Antibody variants against 6-carboxy-5,6,7,8-tetrahydropterin synthase

The starting design was an antibody Fv modelled across strands, loops and helices of bacterial 6-carboxy-5,6,7,8-tetrahydropterin synthase. All structures and binding effects here were computed, and only experiments could confirm them.

Target sequence: MYELTIIAEFEAAHRLPEYPGKCCRLHGHNWKVEVTIAGTKLNKQGMVIDFREFKSAVGKVIDQLDHYYLNELEAFQEVYPTAENIAKYIYDKLNDHPSFTDASDLNVRCITVWESPRSAVKYCPGE

Starting design: VH: EVQLVESGAEVKKPGSSVKVSCKASGGTFIEFVISWVRQAPGQGLEWMGRIFPILGSTRYAQKFQGRVTITADESTSTAYMELSSLRSEDTAVYYCARGSREFFGHTMAYWGQGTTVTVSS VL: QSALTQPASVSGSLGQSVTISCTGTSSDGDRFNSVSWYQQHPGKAPNLMIYDSTRASGVSNRFSGSKSGNTASLTISGLQAEDEADYYCSSKTIDGIIVFGGGTKLTVL

The predicted pose of the binder on its target:
Amino acid sequence: MYELTIIAEFEAAHRLPEYPGKCCRLHGHNWKVEVTIAGTKLNKQGMVIDFREFKSAVGKVIDQLDHYYLNELEAFQEVYPTAENIAKYIYDKLNDHPSFTDASDLNVRCITVWESPRSAVKYCPGE
Amino acid sequence: EVQLVESGAEVKKPGSSVKVSCKASGGTFIEFVISWVRQAPGQGLEWMGRIFPILGSTRYAQKFQGRVTITADESTSTAYMELSSLRSEDTAVYYCARGSREFFGHTMAYWGQGTTVTVSS
Amino acid sequence: QSALTQPASVSGSLGQSVTISCTGTSSDGDRFNSVSWYQQHPGKAPNLMIYDSTRASGVSNRFSGSKSGNTASLTISGLQAEDEADYYCSSKTIDGIIVFGGGTKLTVL
């Protein structure tokens, strides 16, 4: 079994209105995202997936978050855009991407979201 | 309604600098990326750079790195683009553009009217 | 530099359909995952028409965008005289740089 990882970044604003009030002002982060997928089969070129295809799929999801006020996105109308909920969003969107929706050996394994250089949430749904 | 109003036309000498302003109305200024795009006479669109005001973060096209500075002033809802060391080939119309909530935040959904900058001796 | 390639010009007759292509590079730094289309009439600022396959507010459903592999396409059906303009594709690189195609002049015959 092979695990493949890429790193992407996006800039976005958010606020957490229910968090202790006086700290809940609109603010921005440069978010770092690590995406890990797993696969068992190699193609004719000896790759699980072409990294350009992998980067493209991740990029399409990241572009839905980049340079937004996350609280105004439809995805965050019923849940706040915490690092946890951002990680879950990215996971769910990647699993819907054509590269991963086939009955293939590829699956999204983990999403790690860094809110800051020292603080991250890793979302790895049970498998 | 979203409006972007740019400063007036300018005539400059080679070697000088120009600073174009872009006053935005409609919506909360710091939430939106402001981009700068230029167009030389008879030529295509050329992306110069952008600022995300809430972070103060900037990105510049490689061609302009070192000559362009993009800034924003939240108190006046105004973005600025300054281009230094002007040459005759910098003669162009300079546009500012803003993102949209209805669309992806990095798109150029709203455009200023353009500022003509002429560089001649 | 990363370049988006467009034909210099295309033409079509009133009521017909035309397609404008936009081909990205295959370099490792170019994601080419979403493409925007802009219309520009002479003397006017550009106008956002399409991001990916989504039309901007107020844009006629005669305009549609699609992408296959490394080529994006803008299709304009039911051509009208006012569609005569310059059309630019645009994409964001992985480094957050925006690039434009060279533009396509559409002539309506």
């Amino acid at each position: 079994m092979y695990e493949l990882t890429i790193i992407a970044e996006f800039e976005a604003a958010h606020r957490l209105p229910e968090y202790p009030g006086k700290c809940c002002r609109l603010h921005g982060h440069n978010w770092k995202v690590e995406v890990t997928i797993a696969g068992t089969k190699l193609n004719k070129q000896g790759m699980v997936i072409d990294f350009r295809e992998f980067k493209s799929a991740v990029g399409k999801v990241i572009d839905q978050l980049d340079h937004y006020y996350l609280n105004e996105l439809e995805a965050f109308q019923e849940v706040y855009p915490t690092a946890e909920n951002i990680a879950k969003y990215i996971y769910d969107k990647l699993n819907d991407h054509p590269s991963f929706t086939d009955a293939s050996d590829l699956n999204v394994r983990c999403i790690t979201v860094w809110e800051s250089p020292r603080s991250a949430v890793k979302y790895c749904p049970g498998e | 309604e979203v409006q972007l109003v740019e400063s007036g036309a300018e005539v400059k000498k080679p070697g000088s600098s120009v600073k174009v302003s872009c006053k935005a109305s409609g919506g909360t200024f710091i939430e939106f990326v402001i981009s700068w795009v230029r167009q030389a006479p008879g030529q295509g669109l050329e992306w110069m750079g952008r600022i995300f005001p809430i972070l103060g973060s900037t990105r510049y096209a490689q061609k302009f790195q070192g000559r362009v500075t993009i800034t924003a002033d939240e108190s006046t809802s105004t973005a600025y683009m300054e281009l230094s060391s002007l040459r005759s080939e910098d003669t162009a119309v300079y546009y500012c553009a803003r993102g949209s909530r209805e669309f992806f935040g990095h798109t150029m959904a709203y455009w200023g009217q353009g500022t003509t900058v002429t560089v001649s001796s | 530099q990363s370049a988006l390639t467009q034909p210099a010009s295309v033409s079509g007759s009133l009521g017909q359909s035309v397609t404008i292509s936009c081909t990205g590079t295959s370099s490792d730094g170019d994601r080419f995952n979403s493409v925007s289309w802009y219309q520009q009439h002479p003397g006017k600022a550009p106008n956002l028409m399409i991001y990916d396959s989504t039309r901007a507010s107020g844009v006629s459903n005669r305009f549609s965008g699609s992408k296959s592999g490394n080529t994006a396409s803008l299709t304009i059906s039911g051509l009208q005289a006012e569609d005569e303009a310059d059309y630019y594709c645009s994409s964001k690189t992985i480094d957050g740089i925006i690039v434009f195609g060279g533009g396509t002049k559409l002539t309506v015959l």

Numbering runs sequentially along each chain. H: and L: mark the binder's heavy and light chains, and target residues carry no prefix.

CDR-H2 lay against the strands around Glu11 and His29, with H:Arg50 forming a salt bridge to Glu11. CDR-H3 met the Tyr68 loop and nearby Glu72. The light chain followed the helix from Arg52 to Asp63, largely through charged and polar contacts. Each step was compared with the parent sequence, meaning the best design up to that point.

Step 1 put isoleucine in place of H:Glu31 in CDR-H1 and phenylalanine in place of L:Ile94 in CDR-L3. The glutamate had rested on Tyr69, near the like-charged Glu72, while L:Ile94 had no consistent partner. Predicted affinity went up, and both substitutions were carried forward. H:Ile31 met Leu26 and L:Phe94 lay against Lys55, although H:Phe103 lost a backbone hydrogen bond to Tyr68. Reduced repulsion and added nonpolar contact may both have helped.

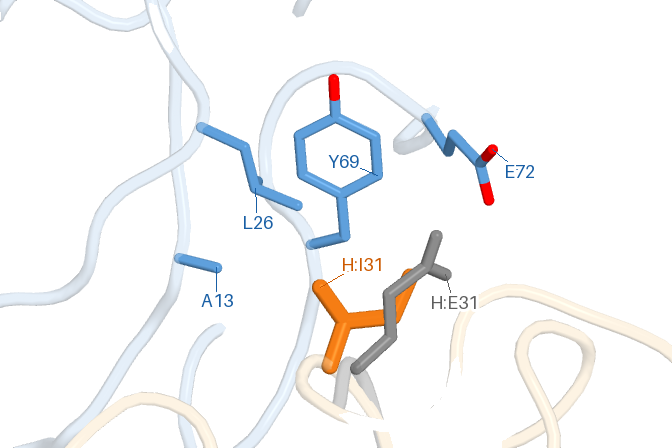
Isoleucine in place of H:Glu31 near Leu26, Tyr69 and Glu72, with the old side chain gray, the new one orange and target residues blue. Dashes in these pictures mark polar contacts in a single prediction; a bond that most other predictions lack is treated as absent in the text.

Step 2 put histidine in place of H:Leu55 in CDR-H2 and tyrosine in place of L:Lys92 in CDR-L3. The leucine had nestled against Glu11, Gly28 and His29, and the lysine had paired with Asp63 and Asp66. This variant was predicted to bind far more weakly than the parent sequence and was dropped. It could not be placed reliably on the target. Disturbed strand packing, loss of the positive charge, or both could have been responsible.

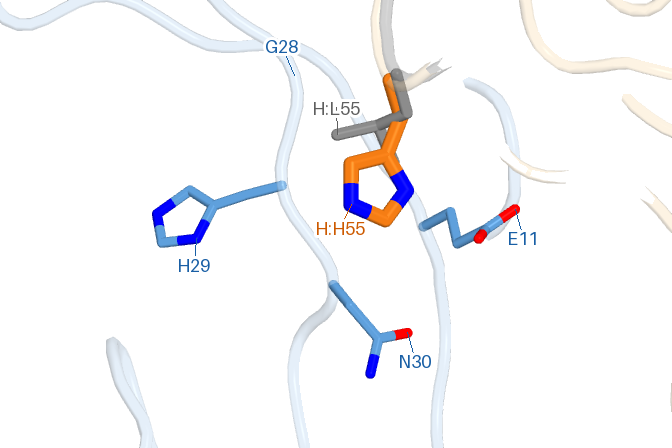
Histidine in place of H:Leu55, with Glu11, Gly28 and His29.

Step 3 put glutamine in place of H:Arg50 in CDR-H2 and tyrosine in place of L:Arg31 in CDR-L1. The former arginine had bonded to Glu11 and His67, the latter to Asp63 and the Gly59 backbone. Modelled binding held steady, and the parent sequence stayed. The glutamine only grazed His67, while the tyrosine rested on Gly59. Either the lost salt bridges were worth little, or the substitutions offset each other.

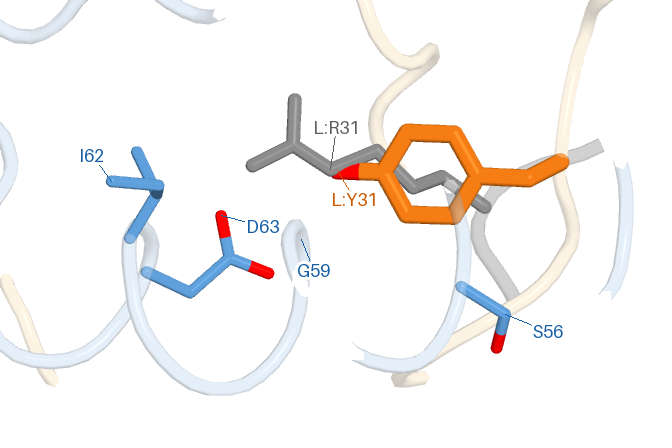
Tyrosine in place of L:Arg31, with Ser56, Gly59 and Asp63.

Step 4 put phenylalanine in place of H:Leu55, the residue against Glu11, Gly28 and His29. With this substitution alone, binding was expected to weaken greatly, so leucine was retained. No dependable binding arrangement emerged. Since both side chains are hydrophobic, the likely issue was shape, with a rigid ring fitting these strands less well than a smaller, branched chain.

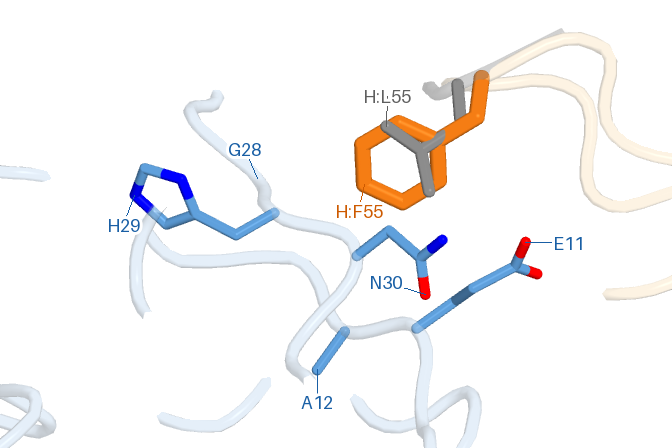
Phenylalanine in place of H:Leu55, with Glu11, Gly28 and His29.

Step 5 put tyrosine in place of H:Leu55, on the same strand patch, and leucine in place of H:His106, a CDR-H3 residue that had brushed Asp66 and His67. The pair yielded a looser predicted binder and was set aside. The tyrosine kept leucine's partners and added Asn30, and H:Leu106 settled against His67, but H:Arg101 lost its packing against Glu72. A ring could thus be accommodated at H:55 in this combination, though perhaps at a cost to the surrounding fit.

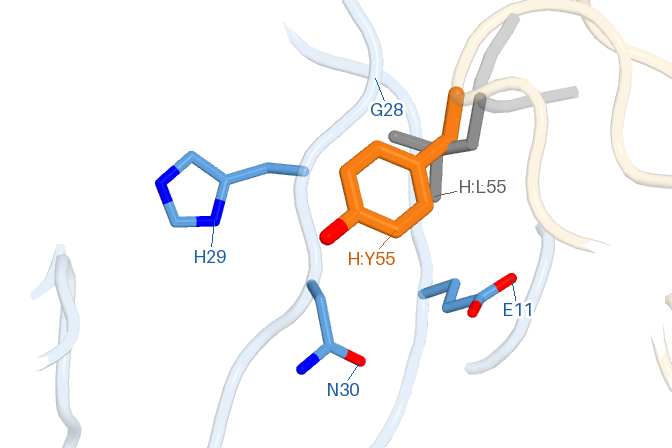
Tyrosine in place of H:Leu55, with Glu11, Gly28, His29 and Asn30.

Step 6 put threonine in place of H:Phe52 and tryptophan in place of H:Leu55, both in CDR-H2. The phenylalanine had covered Glu11, Ala12 and His67, beside the leucine's strand patch. Predicted affinity fell sharply, and neither substitution was kept. The modelled complex was too uncertain to interpret, but shrinking one side chain while enlarging its neighbor plausibly spoiled the loop's fit.

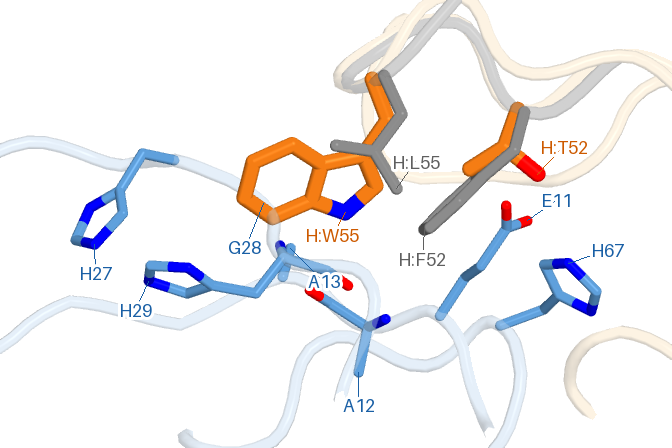
Threonine in place of H:Phe52 and tryptophan in place of H:Leu55, laid onto the earlier design's pose beside Glu11, His29 and His67.

Step 7 put threonine in place of H:Ile31, which had touched Leu26. The variant was predicted to bind about as strongly as the parent sequence, which was retained. Threonine contacted Leu26 and Tyr69, and the backbone hydrogen bond from H:Phe103 to Tyr68 returned. Both side chains are uncharged and beta-branched, which may have mattered more than hydrophobicity.

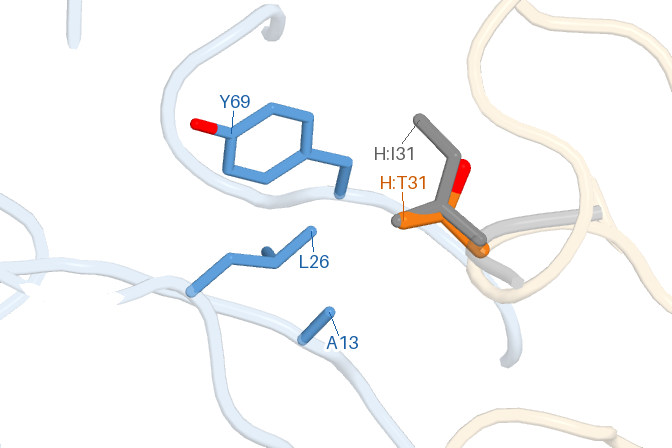
Threonine in place of H:Ile31, with Ala13, Leu26 and Tyr69.

Step 8 put tyrosine in place of both H:Phe52 and L:Arg31. The phenylalanine had lain against Glu11, Ala12 and His67, and the arginine had engaged Gly59 and Asp63. Computed binding improved, and this became the parent sequence. H:Tyr52 preserved the ring's contacts and added a hydrogen bond to the Ala13 backbone, while L:Tyr31 lay along the helix at Arg52 and Ser56. Adding a hydroxyl without sacrificing packing was a plausible benefit, but neither substitution was tested alone.

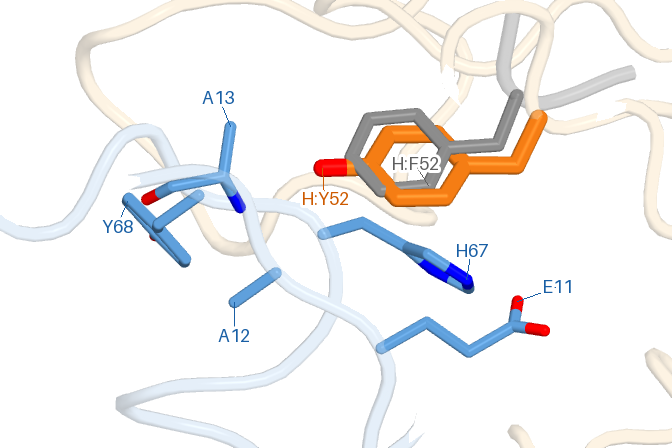
Tyrosine in place of H:Phe52, with Glu11, Ala12, Ala13 and His67.

Step 9 put valine in place of H:Tyr52 and arginine in place of H:Leu55. Together the old residues had spanned Glu11 to Ala13, Gly28, His29 and His67. These substitutions yielded a much looser predicted binder and were discarded. No trustworthy placement was found. Valine lacks both ring and hydroxyl, and any attraction between arginine and Glu11 apparently failed to make up for the changes.

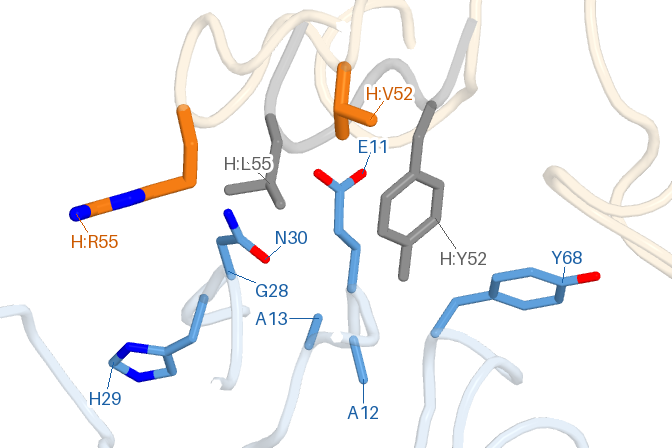
Valine in place of H:Tyr52 and arginine in place of H:Leu55, with Glu11, Ala13 and His29.

Step 10 put arginine in place of H:Phe104 in CDR-H3 and asparagine in place of L:Tyr31. The phenylalanine had contacted Asp63, Gln64 and Tyr68, with a backbone hydrogen bond to Tyr68, and the tyrosine had touched Arg52 and Ser56. Predicted affinity stayed about the same, leaving the parent sequence unchanged. H:Arg104 lay against His67 and Tyr68 and paired with Glu72, and H:Glu102 gained a backbone hydrogen bond to Tyr68. However, L:Asn31 scarcely reached Gly59, H:Ile31 left Tyr69, and H:Tyr52 lost its bond to Ala13. Gains and losses may have cancelled.

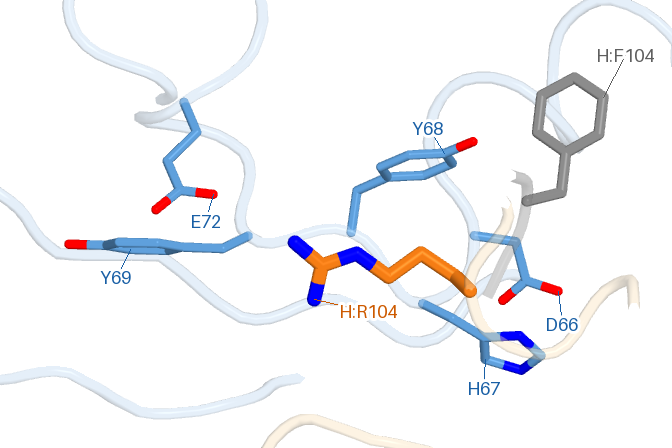
Arginine in place of H:Phe104 near His67, Tyr68 and Glu72, with the old binder laid onto the new pose.

Step 11 put lysine in place of both H:Ile31, then against Leu26 and Tyr69, and L:Tyr31, against Arg52 and Ser56. With these substitutions, binding was expected to weaken, and they were not kept. H:Lys31 retained the packing and added a salt bridge to Glu72. L:Lys31 found no stable partner, and L:Asn33 lost a hydrogen bond to the Ser56 backbone. The losses along the helix may have outweighed the new charge pair.

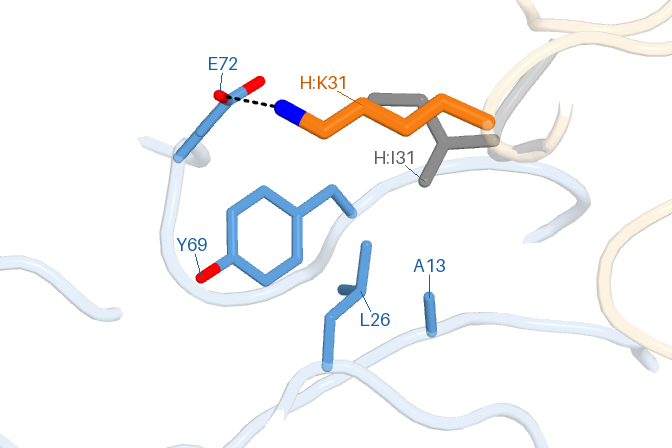
Lysine in place of H:Ile31, with Leu26, Tyr69 and Glu72.

Step 12 put arginine in place of H:Tyr52 and tyrosine in place of H:Phe103 in CDR-H3. The former had engaged Glu11 to Ala13 and His67, and the latter had made a backbone hydrogen bond to Tyr68. The variant was predicted to bind far more weakly than the parent sequence and was dropped. H:Arg52 touched Glu11 and His67 and bonded to the Glu11 backbone, but missed Ala12 and Ala13, while H:Tyr103 made no lasting contact. Elsewhere, H:Ile31 left Tyr69 and L:Tyr31 left the target's Arg52. A new salt bridge from H:Arg59 to Glu9 seemingly could not offset such widespread losses.

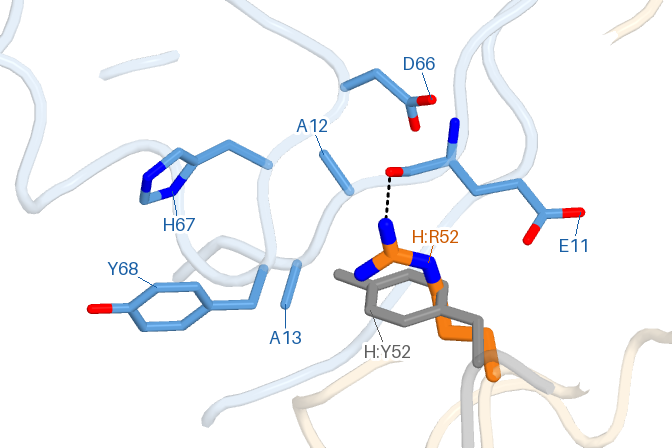
Arginine in place of H:Tyr52, with Glu11, Ala12, Ala13 and His67.

Step 13 put aspartate in place of L:Ser26 in CDR-L1, which by then only skimmed the target's Arg52. Modelled binding was essentially unchanged, and serine stayed. The aspartate formed a salt bridge with that arginine, which lost contact with L:Tyr31. H:Leu55 also reached Asn30, and H:Arg59 paired with Glu9. The new charge pairs may have barely repaid the cost of shedding water.

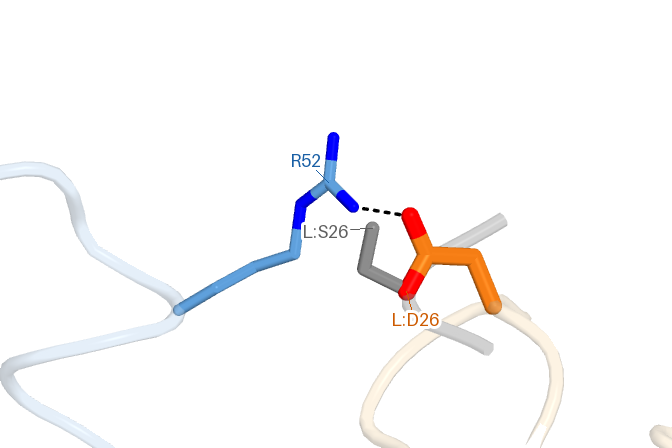
Aspartate in place of L:Ser26, with the target's Arg52.

Step 14 put alanine in place of H:Phe104, which had contacted Asp63, Gln64 and Tyr68. This substitution yielded a tighter predicted binder and was carried forward. Alanine sat against His67 and Tyr68, H:Glu102 took over the backbone hydrogen bonding to Tyr68, and L:Tyr31 shifted from Arg52 to Gly59. Removing the ring may have let CDR-H3 settle more comfortably. Arginine had made similar loop contacts in step 10, but its effect was mixed with that of a second substitution.

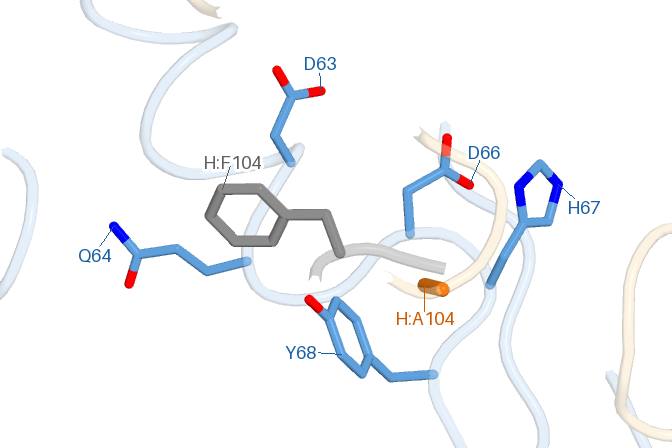
Alanine in place of H:Phe104, with Asp63, Gln64, His67 and Tyr68.

The best design overall came from step 14 and differed from the start by H:Ile31, H:Tyr52, H:Ala104, L:Tyr31 and L:Phe94. Its predicted binding was far better than the start's, and its interface was modelled with confidence.

Final design: VH: EVQLVESGAEVKKPGSSVKVSCKASGGTFIIFVISWVRQAPGQGLEWMGRIYPILGSTRYAQKFQGRVTITADESTSTAYMELSSLRSEDTAVYYCARGSREFAGHTMAYWGQGTTVTVSS VL: QSALTQPASVSGSLGQSVTISCTGTSSDGDYFNSVSWYQQHPGKAPNLMIYDSTRASGVSNRFSGSKSGNTASLTISGLQAEDEADYYCSSKTFDGIIVFGGGTKLTVL

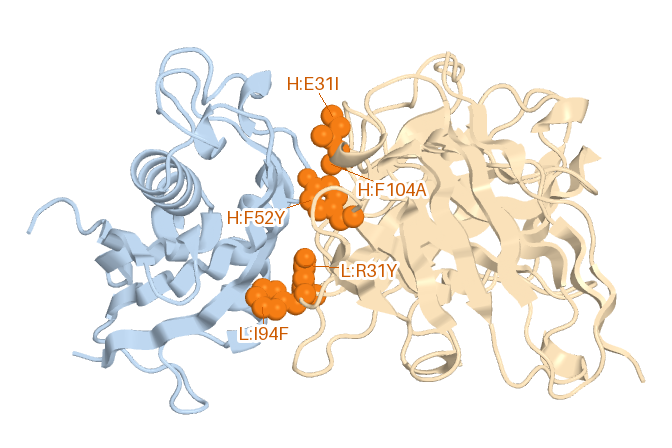
The whole final complex, with the target pale blue, the binder pale orange and side chains that differ from the start as orange spheres.

On the target's strands, the predictions favored leucine at H:55 against Glu11, Gly28 and His29, and an aromatic ring at H:52, where tyrosine also reached the Ala13 backbone. Near Leu26 and Tyr69, they favored an uncharged residue at H:31, with isoleucine and threonine about equal. At the His67 and Tyr68 loop, they preferred a small alanine to phenylalanine at H:104. Along the helix, the favored design carried aromatic residues at L:31 and L:94, though neither was tested alone. It also kept H:Arg50, H:Arg101 and L:Lys92 opposite acidic target residues.

The predictions argued against rings or arginine at H:55 and against giving up the ring at H:52, with the caution that most of those variants carried a second substitution. They gave little reason to pursue extra salt bridges, and favored side chains whose size and shape suited the target's surface.